# Mutating an antibody Fv against a GCN5-like N-acetyltransferase

The target is a GCN5-like N-acetyltransferase from Bacillota, or possibly one domain of it.

Target sequence: MRGLKGKTEVALSGKIDEADLKEILAEHDLAVRGDVSDYVVLKIDGRLCAAGRLVLSGRNCFHLEVFGVRGELRGRGIGGLLLSEIIKRPWKYCREAEGGGDYKSYRLTTVARGGAAGFYEKHGFRAFSFAALPPPYNTQCDDCPDRETCRPLPMVLEKER

Starting Fv: VH: EVKLLESGGGLVQPGGSLKLSCAASGFTFSDYTMNWVRQAPGKGLEWIGEIGALSGTINYTPSLKDKFIISRDNAKNTLYLQMIKVRSEDTALYYCVRFEYYVPEFDSWGQGTLVTVSA VL: QAVVTQESALTTSPGETVTLTCRSSTGAIGEWNDPNWVQEKPDHLFTGLIGGTSNRVPGVPARFSGSLIGDKAALTITGAQTEDEAIYFCALRIFNRWVFGGGTKLTVL

Predicted structure:
């Protein structure tokens, strides 16, 4: 873990996190979508460093809708820490899965942009068809004017506990 | 035109080693996931493994994991298969196969190189 | 250990429609398995036909189509031709690996 010190915590966001969450998402040209408490956050010594939004997209299927690291902290392995924890226990970080079922096997999906596909591949994701993404994500890029420059790549990880 | 040319096959004794190569041309090699697949005489296809285009992640058929080492050299447009401690069951045609990431498809196959393991 | 099962042999006639199927021991086949179809002709000439369930590899004749039917993946040849006599393999992505079926020998008489 490159250059990191302090106590690392990964948890679902709370109302106290709203200002920091808005700040991180704004750095990525994103607004908070839905309830502010639906985000998974990584904190180091209480400082919010990275965030994601994980939704239940089907039986034992999760979609990582949002994923971002504070700009000044990128390149230090923080994204990998957060993603690794999400992969290990996605039901813990998705309020729709709270009190949930038996996750002996499960699937995570996302849409990687630009150079991010290699990051996801290192964590066990692979490319797959847009048609195989759960709705509405299977058509989210159909009309995007930036598609050729963004080069969105749907990716999936299947895991057995 | 996409071309995949396997080489390095031949006769090898049980317990020996062999390194196969696949020379690629007609496409940007580094953009594609590459695969090794084999076919024993009179048998179907067996996927050996892949090496990813995005980060170089390598996956194998579990039973073959300790017998083979897949690698690639993007500067030379070449895929490799190192075979270790070969057995008679490893006699097969070995194919280099290109995988198109955005459609998910095995789109181009080489002609194969024959490995014969004989005592 | 995942097993992918295909019909061992099928016979059809020129002009007929024939459907080959592919089944997984792990459960119903879905789009996430990225079903692929590959043709083998003599002497060990392999050609990719279909990937991602239904996407035709460039240059493959339009008579070849791929789909999901119930719990299975399917390759349909609409208007079979004598040159379609071949062995057809399906491949499925199961977790972090590809698993090939045993192949279907199609005879066209």
């Amino acid at each position: 873990m490159r250059g990191l010190k302090g106590k690392t915590e990964v948890a679902l966001s709370g109302k106290i996190d709203e200002a920091d969450l808005k700040e991180i998402l704004a750095e990525h040209d994103l607004a908070v979508r839905g309830d502010v408490s639906d985000y998974v956050v990584l904190k180091i010594d209480g400082r919010l460093c990275a965030a994601g939004r994980l939704v239940l997209s089907g039986r034992n299927c999760f979609h990582l809708e949002v994923f971002g690291v504070r700009g000044e902290l990128r390149g230090r392995g923080i994204g990998g820490l957060l993603l690794s924890e999400i992969i290990k226990r996605p039901w813990k970080y998705c309020r729709e899965a709270e009190g949930g079922g038996d996750y002996k096997s499960y699937r995570l999906t996302t849409v990687a942009r630009g150079g991010a596909a290699g990051f996801y591949e290192k964590h066990g994701f692979r490319a797959f068809s847009f048609a195989a993404l759960p709705p509405p994500y299977n058509t989210q890029c159909d009309d995007c004017p930036d598609r050729e420059t963004c080069r969105p790549l749907p990716m999936v990880l299947e895991k057995e506990r | 035109e996409v071309k995949l040319l396997e080489s390095g096959g031949g006769l090898v004794q049980p317990g020996g080693s062999l390194k196969l190569s696949c020379a690629a041309s007609g496409f940007t090699f580094s953009d594609y996931t590459m695969n090794w697949v084999r076919q024993a005489p009179g048998k179907g296809l067996e996927w050996i493994g892949e090496i990813g285009a995005l980060s170089g992640t390598i996956n194998y058929t579990p039973s073959l994991k300790d017998k083979f080492i897949i690698s690639r050299d993007n500067a030379k447009n070449t895929l490799y298969l190192q075979m270790i401690k070969v057995r008679s069951e490893d006699t097969a045609l070995y194919y280099c196969v290109r995988f198109e990431y955005y459609v998910p498809e095995f789109d181009s196959w080489g002609q194969g190189t024959l490995v014969t393991v004989s005592a | 250990q995942a097993v992918v099962t295909q019909e061992s042999a099928l016979t059809t006639s020129p002009g007929e429609t024939v459907t080959l199927t592919c089944r997984s021991s792990t459960g119903a086949i879905g789009e996430w398995n990225d079903p692929n179809w590959v043709q083998e002709k003599p002497d060990h000439l392999f050609t990719g036909l279909i990937g991602g369930t239904s996407n035709r590899v460039p240059g493959v004749p339009a008579r070849f189509s791929g789909s999901l039917i119930g719990d299975k993946a399917a390759l349909t040849i609409t208007g079979a031709q004598t040159e379609d006599e071949a062995i057809y393999f399906c491949a499925l992505r199961i977790f972090n690996r590809w698993v090939f079926g045993g192949g279907t020998k199609l005879t066209v008489l």

The site spans helical residues (A117, G118, E121, K122, A131, A132), loops (F125 to S129, R151, P152) and strand residues (R107, L153, V156, E158, E160). Initially, CDR-H2 sits against E121, CDR-H3 meets A127, F128 and L153, and CDR-L1 and CDR-L3 gather around R126.

Binder residues are marked VH or VL, while unmarked residues belong to the target. Numbering is sequential along each chain. Every structure and every effect on binding described here is predicted by computation, not measured.

## VH S55Y/G56Y/V103S

VH S55Y/G56Y/V103S ranks far lower than the starting design, which is retained. Originally, VH S55 and VH G56 both hydrogen-bond to E121, while VH V103 only grazes S129. Tyrosines may crowd this close approach, but the variant cannot be placed reliably, so its contacts are unknown.

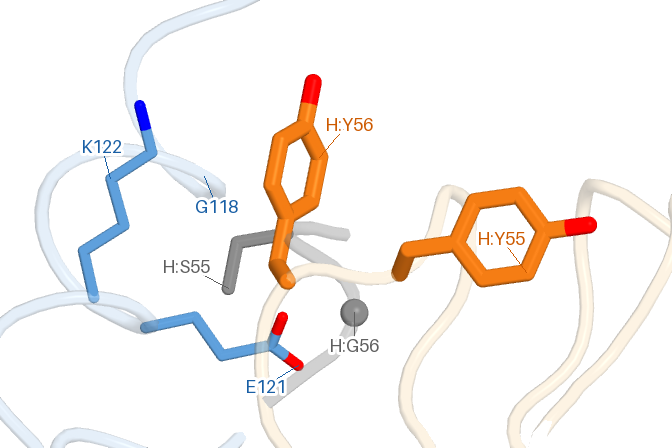
VH S55Y/G56Y overlaid on the earlier pose near G118, E121 and K122, with old side chains gray, new ones orange and target residues blue. In every panel, a dashed line is a polar contact in that particular model; the discussion ignores those that don't recur across predictions.

## VH P104L

With VH P104L, computed binding goes up. Proline rests against F128 alone, whereas leucine also reaches A127 and S129. The longer nonpolar side chain probably covers this loop better. Elsewhere, VL E31 gains contact with A131, and VL F95 loses its backbone hydrogen bond to E158. This becomes the best design so far.

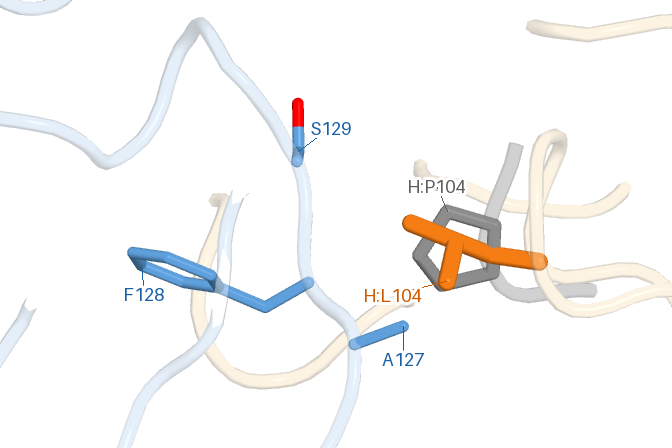
VH P104L beside A127, F128 and S129.

## VH G52L/L54M and VL W32I

Adding VH G52L/L54M and VL W32I raises computed binding, and all are carried forward. VH L52 lies against E121, which glycine hardly reached, and VH M54 adds G118 contact and a backbone hydrogen bond to E121. VL I32 preserves tryptophan's contacts with R107 and R126. A closer fit around E121 may outweigh the packing lost by VH S55 and VH T57, though no mutation is isolated.

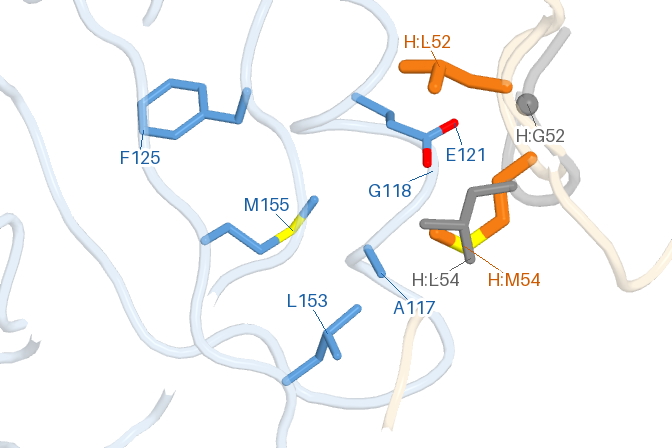
VH G52L/L54M near A117, G118, E121 and L153.

## VH S55L/T57I/Y102W

In silico, VH S55L/T57I/Y102W greatly underperforms the best design so far. VH I57 gains contact with E121, and VH W102 meets R151 and L153 just as tyrosine does. VH L55 keeps the backbone hydrogen bond to E121 but has no hydroxyl to offer the glutamate, a plausible cause of the decline.

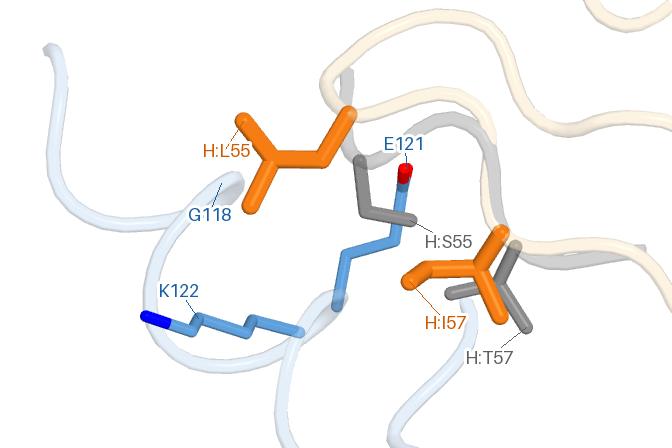
VH S55L/T57I beside G118, E121 and K122.

## VH L52H/Y101G/L104Q

Computed binding falls sharply with VH L52H/Y101G/L104Q. VH H52 still meets E121, but VH G101 gives up most contact with A127 and L153. VH Q104 hydrogen-bonds to the A127 backbone while packing only against F128. VH M54 also loses its hold on A117 and G118 and its bond to E121, suggesting a loosening across both loops.

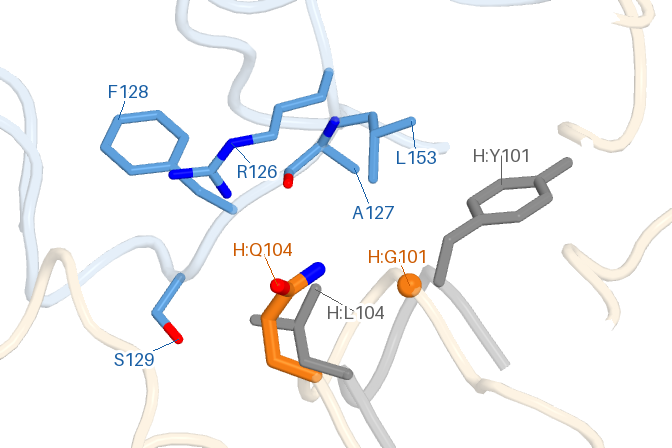
VH Y101G/L104Q near A127, F128, S129 and L153.

## VH M54F and VL G30T/I32F

The design with VH M54F and VL G30T/I32F ranks lower and is set aside. VH F54 lacks methionine's contact with G118, and VL T30 merely brushes R107. VL F32 extends to F128, A132 and V156, while VH Y101 gains hydrogen bonds to E121 and A127. These mostly added contacts do not explain the drop.

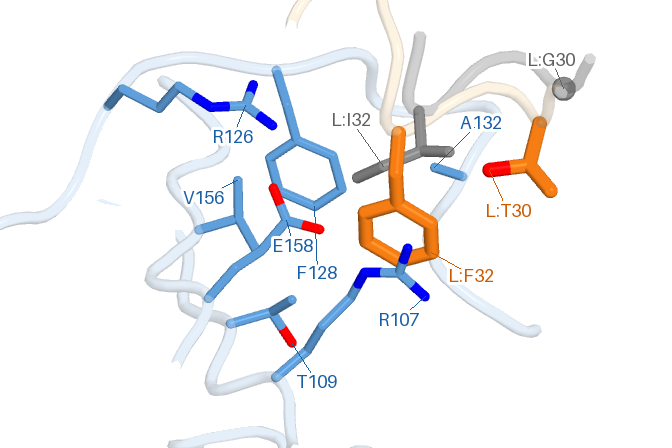
VL G30T/I32F among R107, R126, F128, A132 and V156.

## VH A53S/Y101F

VH A53S/Y101F underperforms in silico. VH position 53 only skims E121 as either residue, and VH F101 meets A127 and L153 as tyrosine does. One position gains a hydroxyl and the other loses one, but the unchanged contacts offer no explanation.

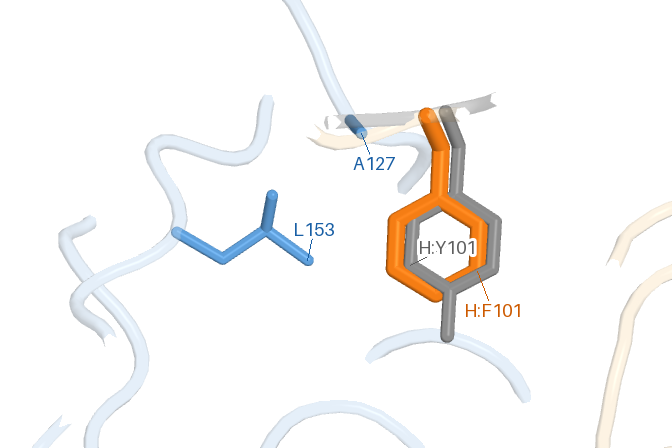
VH Y101F beside A127 and L153.

## VH M54F/Y101P

VH M54F/Y101P ranks higher and becomes the best design so far. VH F54 trades G118 for L153 while holding A117 and E121, and VH S55 regains G118. VH P101 largely withdraws from A127 and L153.

The phenyl ring may take over nonpolar surface on L153 as proline stiffens CDR-H3. Since VH M54F also appears in an earlier, lower-ranking design, its value may depend on the accompanying mutations.

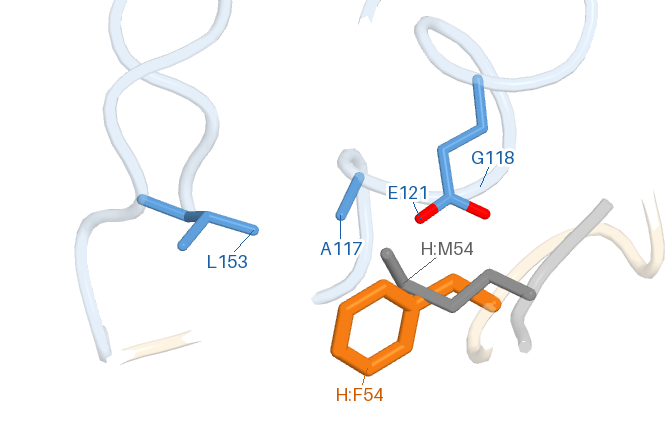
VH M54F with A117, G118, E121 and L153.

## VH Y102K and VL R93D/F95W

Combining VH Y102K with VL R93D/F95W sends computed binding far down. Beforehand, VH Y102 lies against R151 and L153, VL R93 against R126, and VL F95 against E158. Aspartate would remove a like-charge pairing with R126, whereas lysine could create one with R151. The variant has no dependable modelled placement, so the cause stays open.

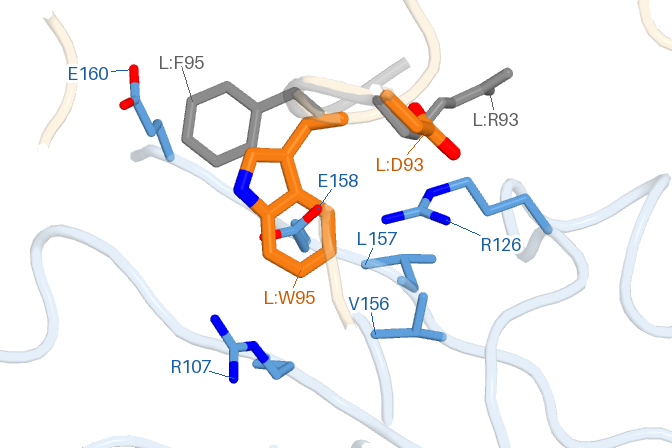
VL R93D/F95W overlaid on the earlier pose near R107, R126, E158 and E160.

## VH F54L and VL I32L

VH F54L with VL I32L ranks far below the best design so far. VH L54 touches G118 instead of L153, and VH S55 loses G118. VL L32 adds F128, A132 and V156, much as phenylalanine did. The lost L153 contact or the altered branching at VL position 32 could be responsible; broader contact evidently need not improve a prediction.

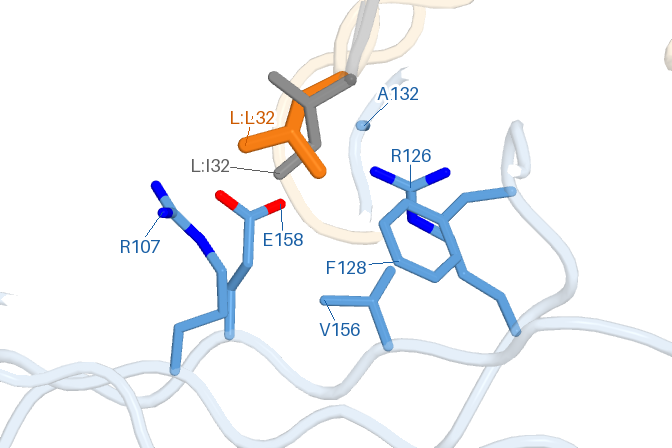
VL I32L among R107, R126, F128, A132 and V156.

## VH L52I/S55K

A large fall in computed binding follows VH L52I/S55K. VH I52 still meets E121, but VH K55 keeps none of serine's steady contacts, and VH F54 leaves A117 and E121. Although lysine could in principle pair with glutamate, it may be too long here, or be repelled by K122.

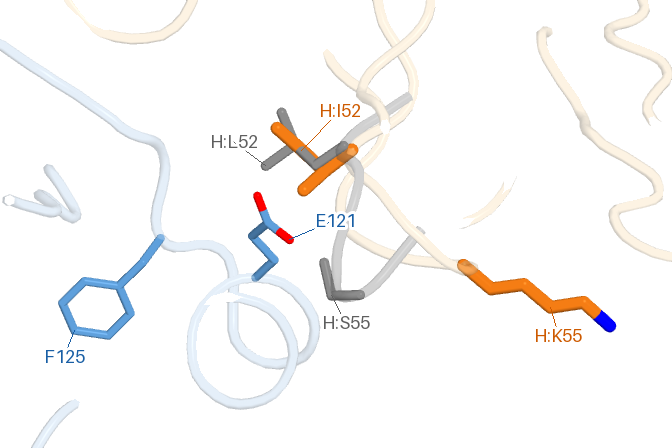
VH L52I/S55K near E121 and F125, with the earlier binder overlaid on the new pose.

## VH L52I and VL F95I

Pairing VH L52I with VL F95I underperforms by a wide margin in silico. VH I52 loses touch with E121, and VL I95 retains only glancing contact where phenylalanine bonded to R126 and rested on E158. VH F54 also loses A117, L153 and its hydrogen bond to E121. Both chains appear less well seated, so neither mutation can be singled out.

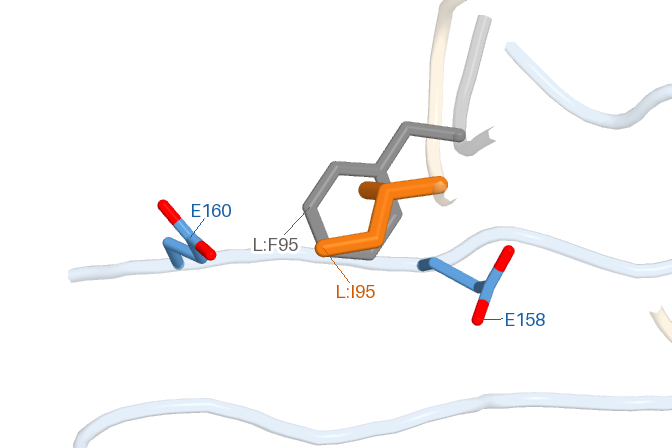
VL F95I beside E158 and E160.

## VH L52F/T57R

VH L52F/T57R leaves computed binding about level and is not carried forward. VH F52 adds R126 contact, and VH R57, unlike the peripheral threonine, hydrogen-bonds to the backbone of E121, G124 and F125. Losses may offset these gains: VH F54 leaves L153, and VL F95 no longer bonds to R126.

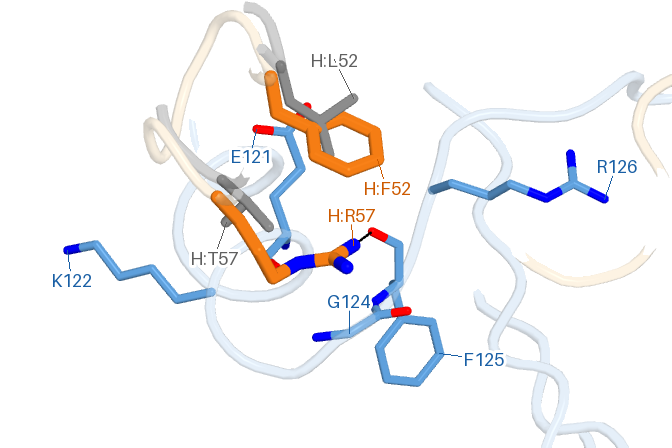
VH L52F/T57R near E121, G124, F125 and R126.

## VH G56E/T57Y

VH G56E/T57Y ranks about even with the best design so far, which stays in place. VH E56 finds no lasting partner, while VH Y57 spreads over E121, K122 and G124, well beyond threonine's light touch. Again VH F54 loses L153 and VL F95 its bond to R126, perhaps cancelling the benefit.

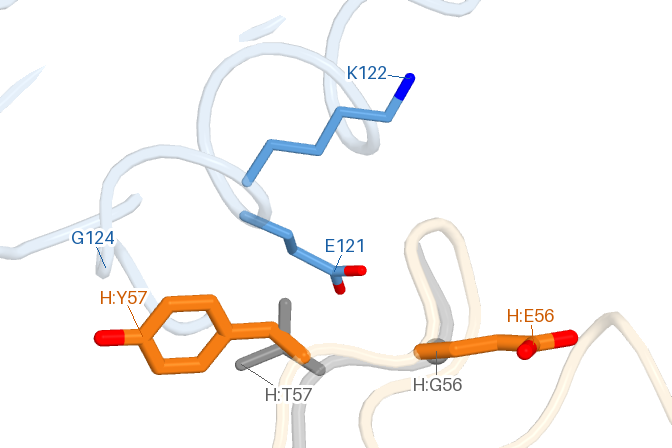
VH G56E/T57Y beside E121, K122 and G124.

## VL I32T

On its own, VL I32T lowers computed binding steeply. Isoleucine lies against R107 and makes a backbone hydrogen bond to R126, whereas threonine scarcely reaches either. Both are beta-branched, so threonine's smaller size and greater polarity are the likely problem. The effect extends to the other chain, where VH F54 shifts from A117 and L153 toward G118 and K122.

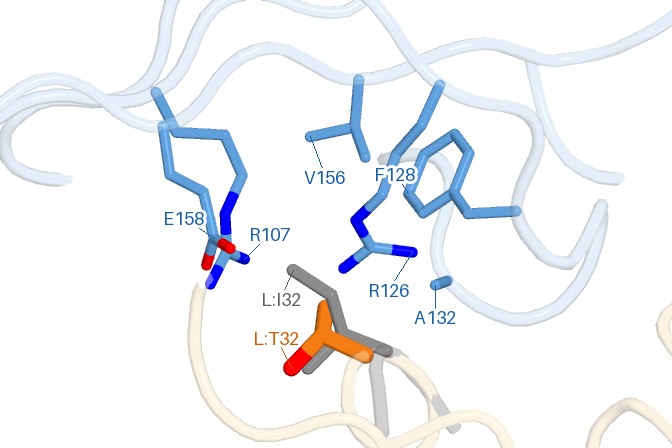
VL I32T near R107, R126 and A132.

## The best design overall

The best design carries VH G52L/L54F/Y101P/P104L and VL W32I. It ranks far higher than the start, and its interface is predicted with confidence.

Final Fv: VH: EVKLLESGGGLVQPGGSLKLSCAASGFTFSDYTMNWVRQAPGKGLEWIGEILAFSGTINYTPSLKDKFIISRDNAKNTLYLQMIKVRSEDTALYYCVRFEPYVLEFDSWGQGTLVTVSA VL: QAVVTQESALTTSPGETVTLTCRSSTGAIGEINDPNWVQEKPDHLFTGLIGGTSNRVPGVPARFSGSLIGDKAALTITGAQTEDEAIYFCALRIFNRWVFGGGTKLTVL

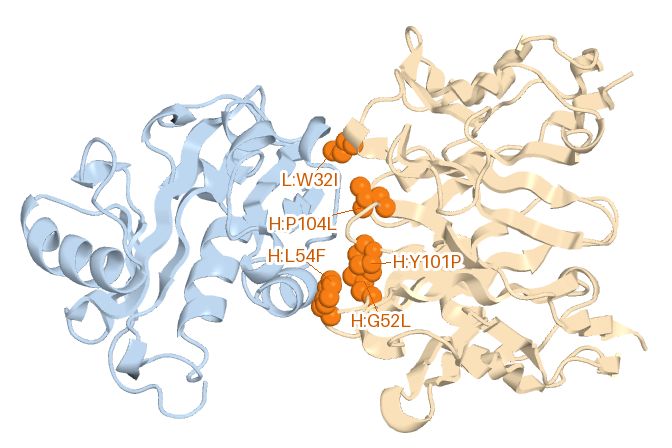
The final complex, with the target pale blue, the binder pale orange and side chains that differ from the start as orange spheres.

## What this target wants from a binder

Around E121, the predictions favor nonpolar side chains beside a small hydrogen-bond donor: leucine at VH 52, phenylalanine at VH 54 reaching A117 and L153, and serine at VH 55. Every design with a larger residue at VH 55 ranks far lower, although each carries other mutations. VH 57 can accept arginine or tyrosine, without net gain in the combinations tried.

Over A127 to S129, the predictions prefer leucine to proline at VH 104, an effect seen in isolation. The best design also keeps aromatic VH Y102 against R151 and L153, but does without an aromatic ring at VH 101.

Near R107 and R126, the favored arrangement has isoleucine at VL 32, a salt bridge from VL D34 to R126, and VL F95 against E158. VL R93 remains despite its like charge. Avoid threonine at VL 32, and be cautious with leucine or phenylalanine there and with replacing VL F95, where the evidence comes from combined mutations. Overall, the predictions favor preserving the holds on E121 and R126 over simply adding contacts.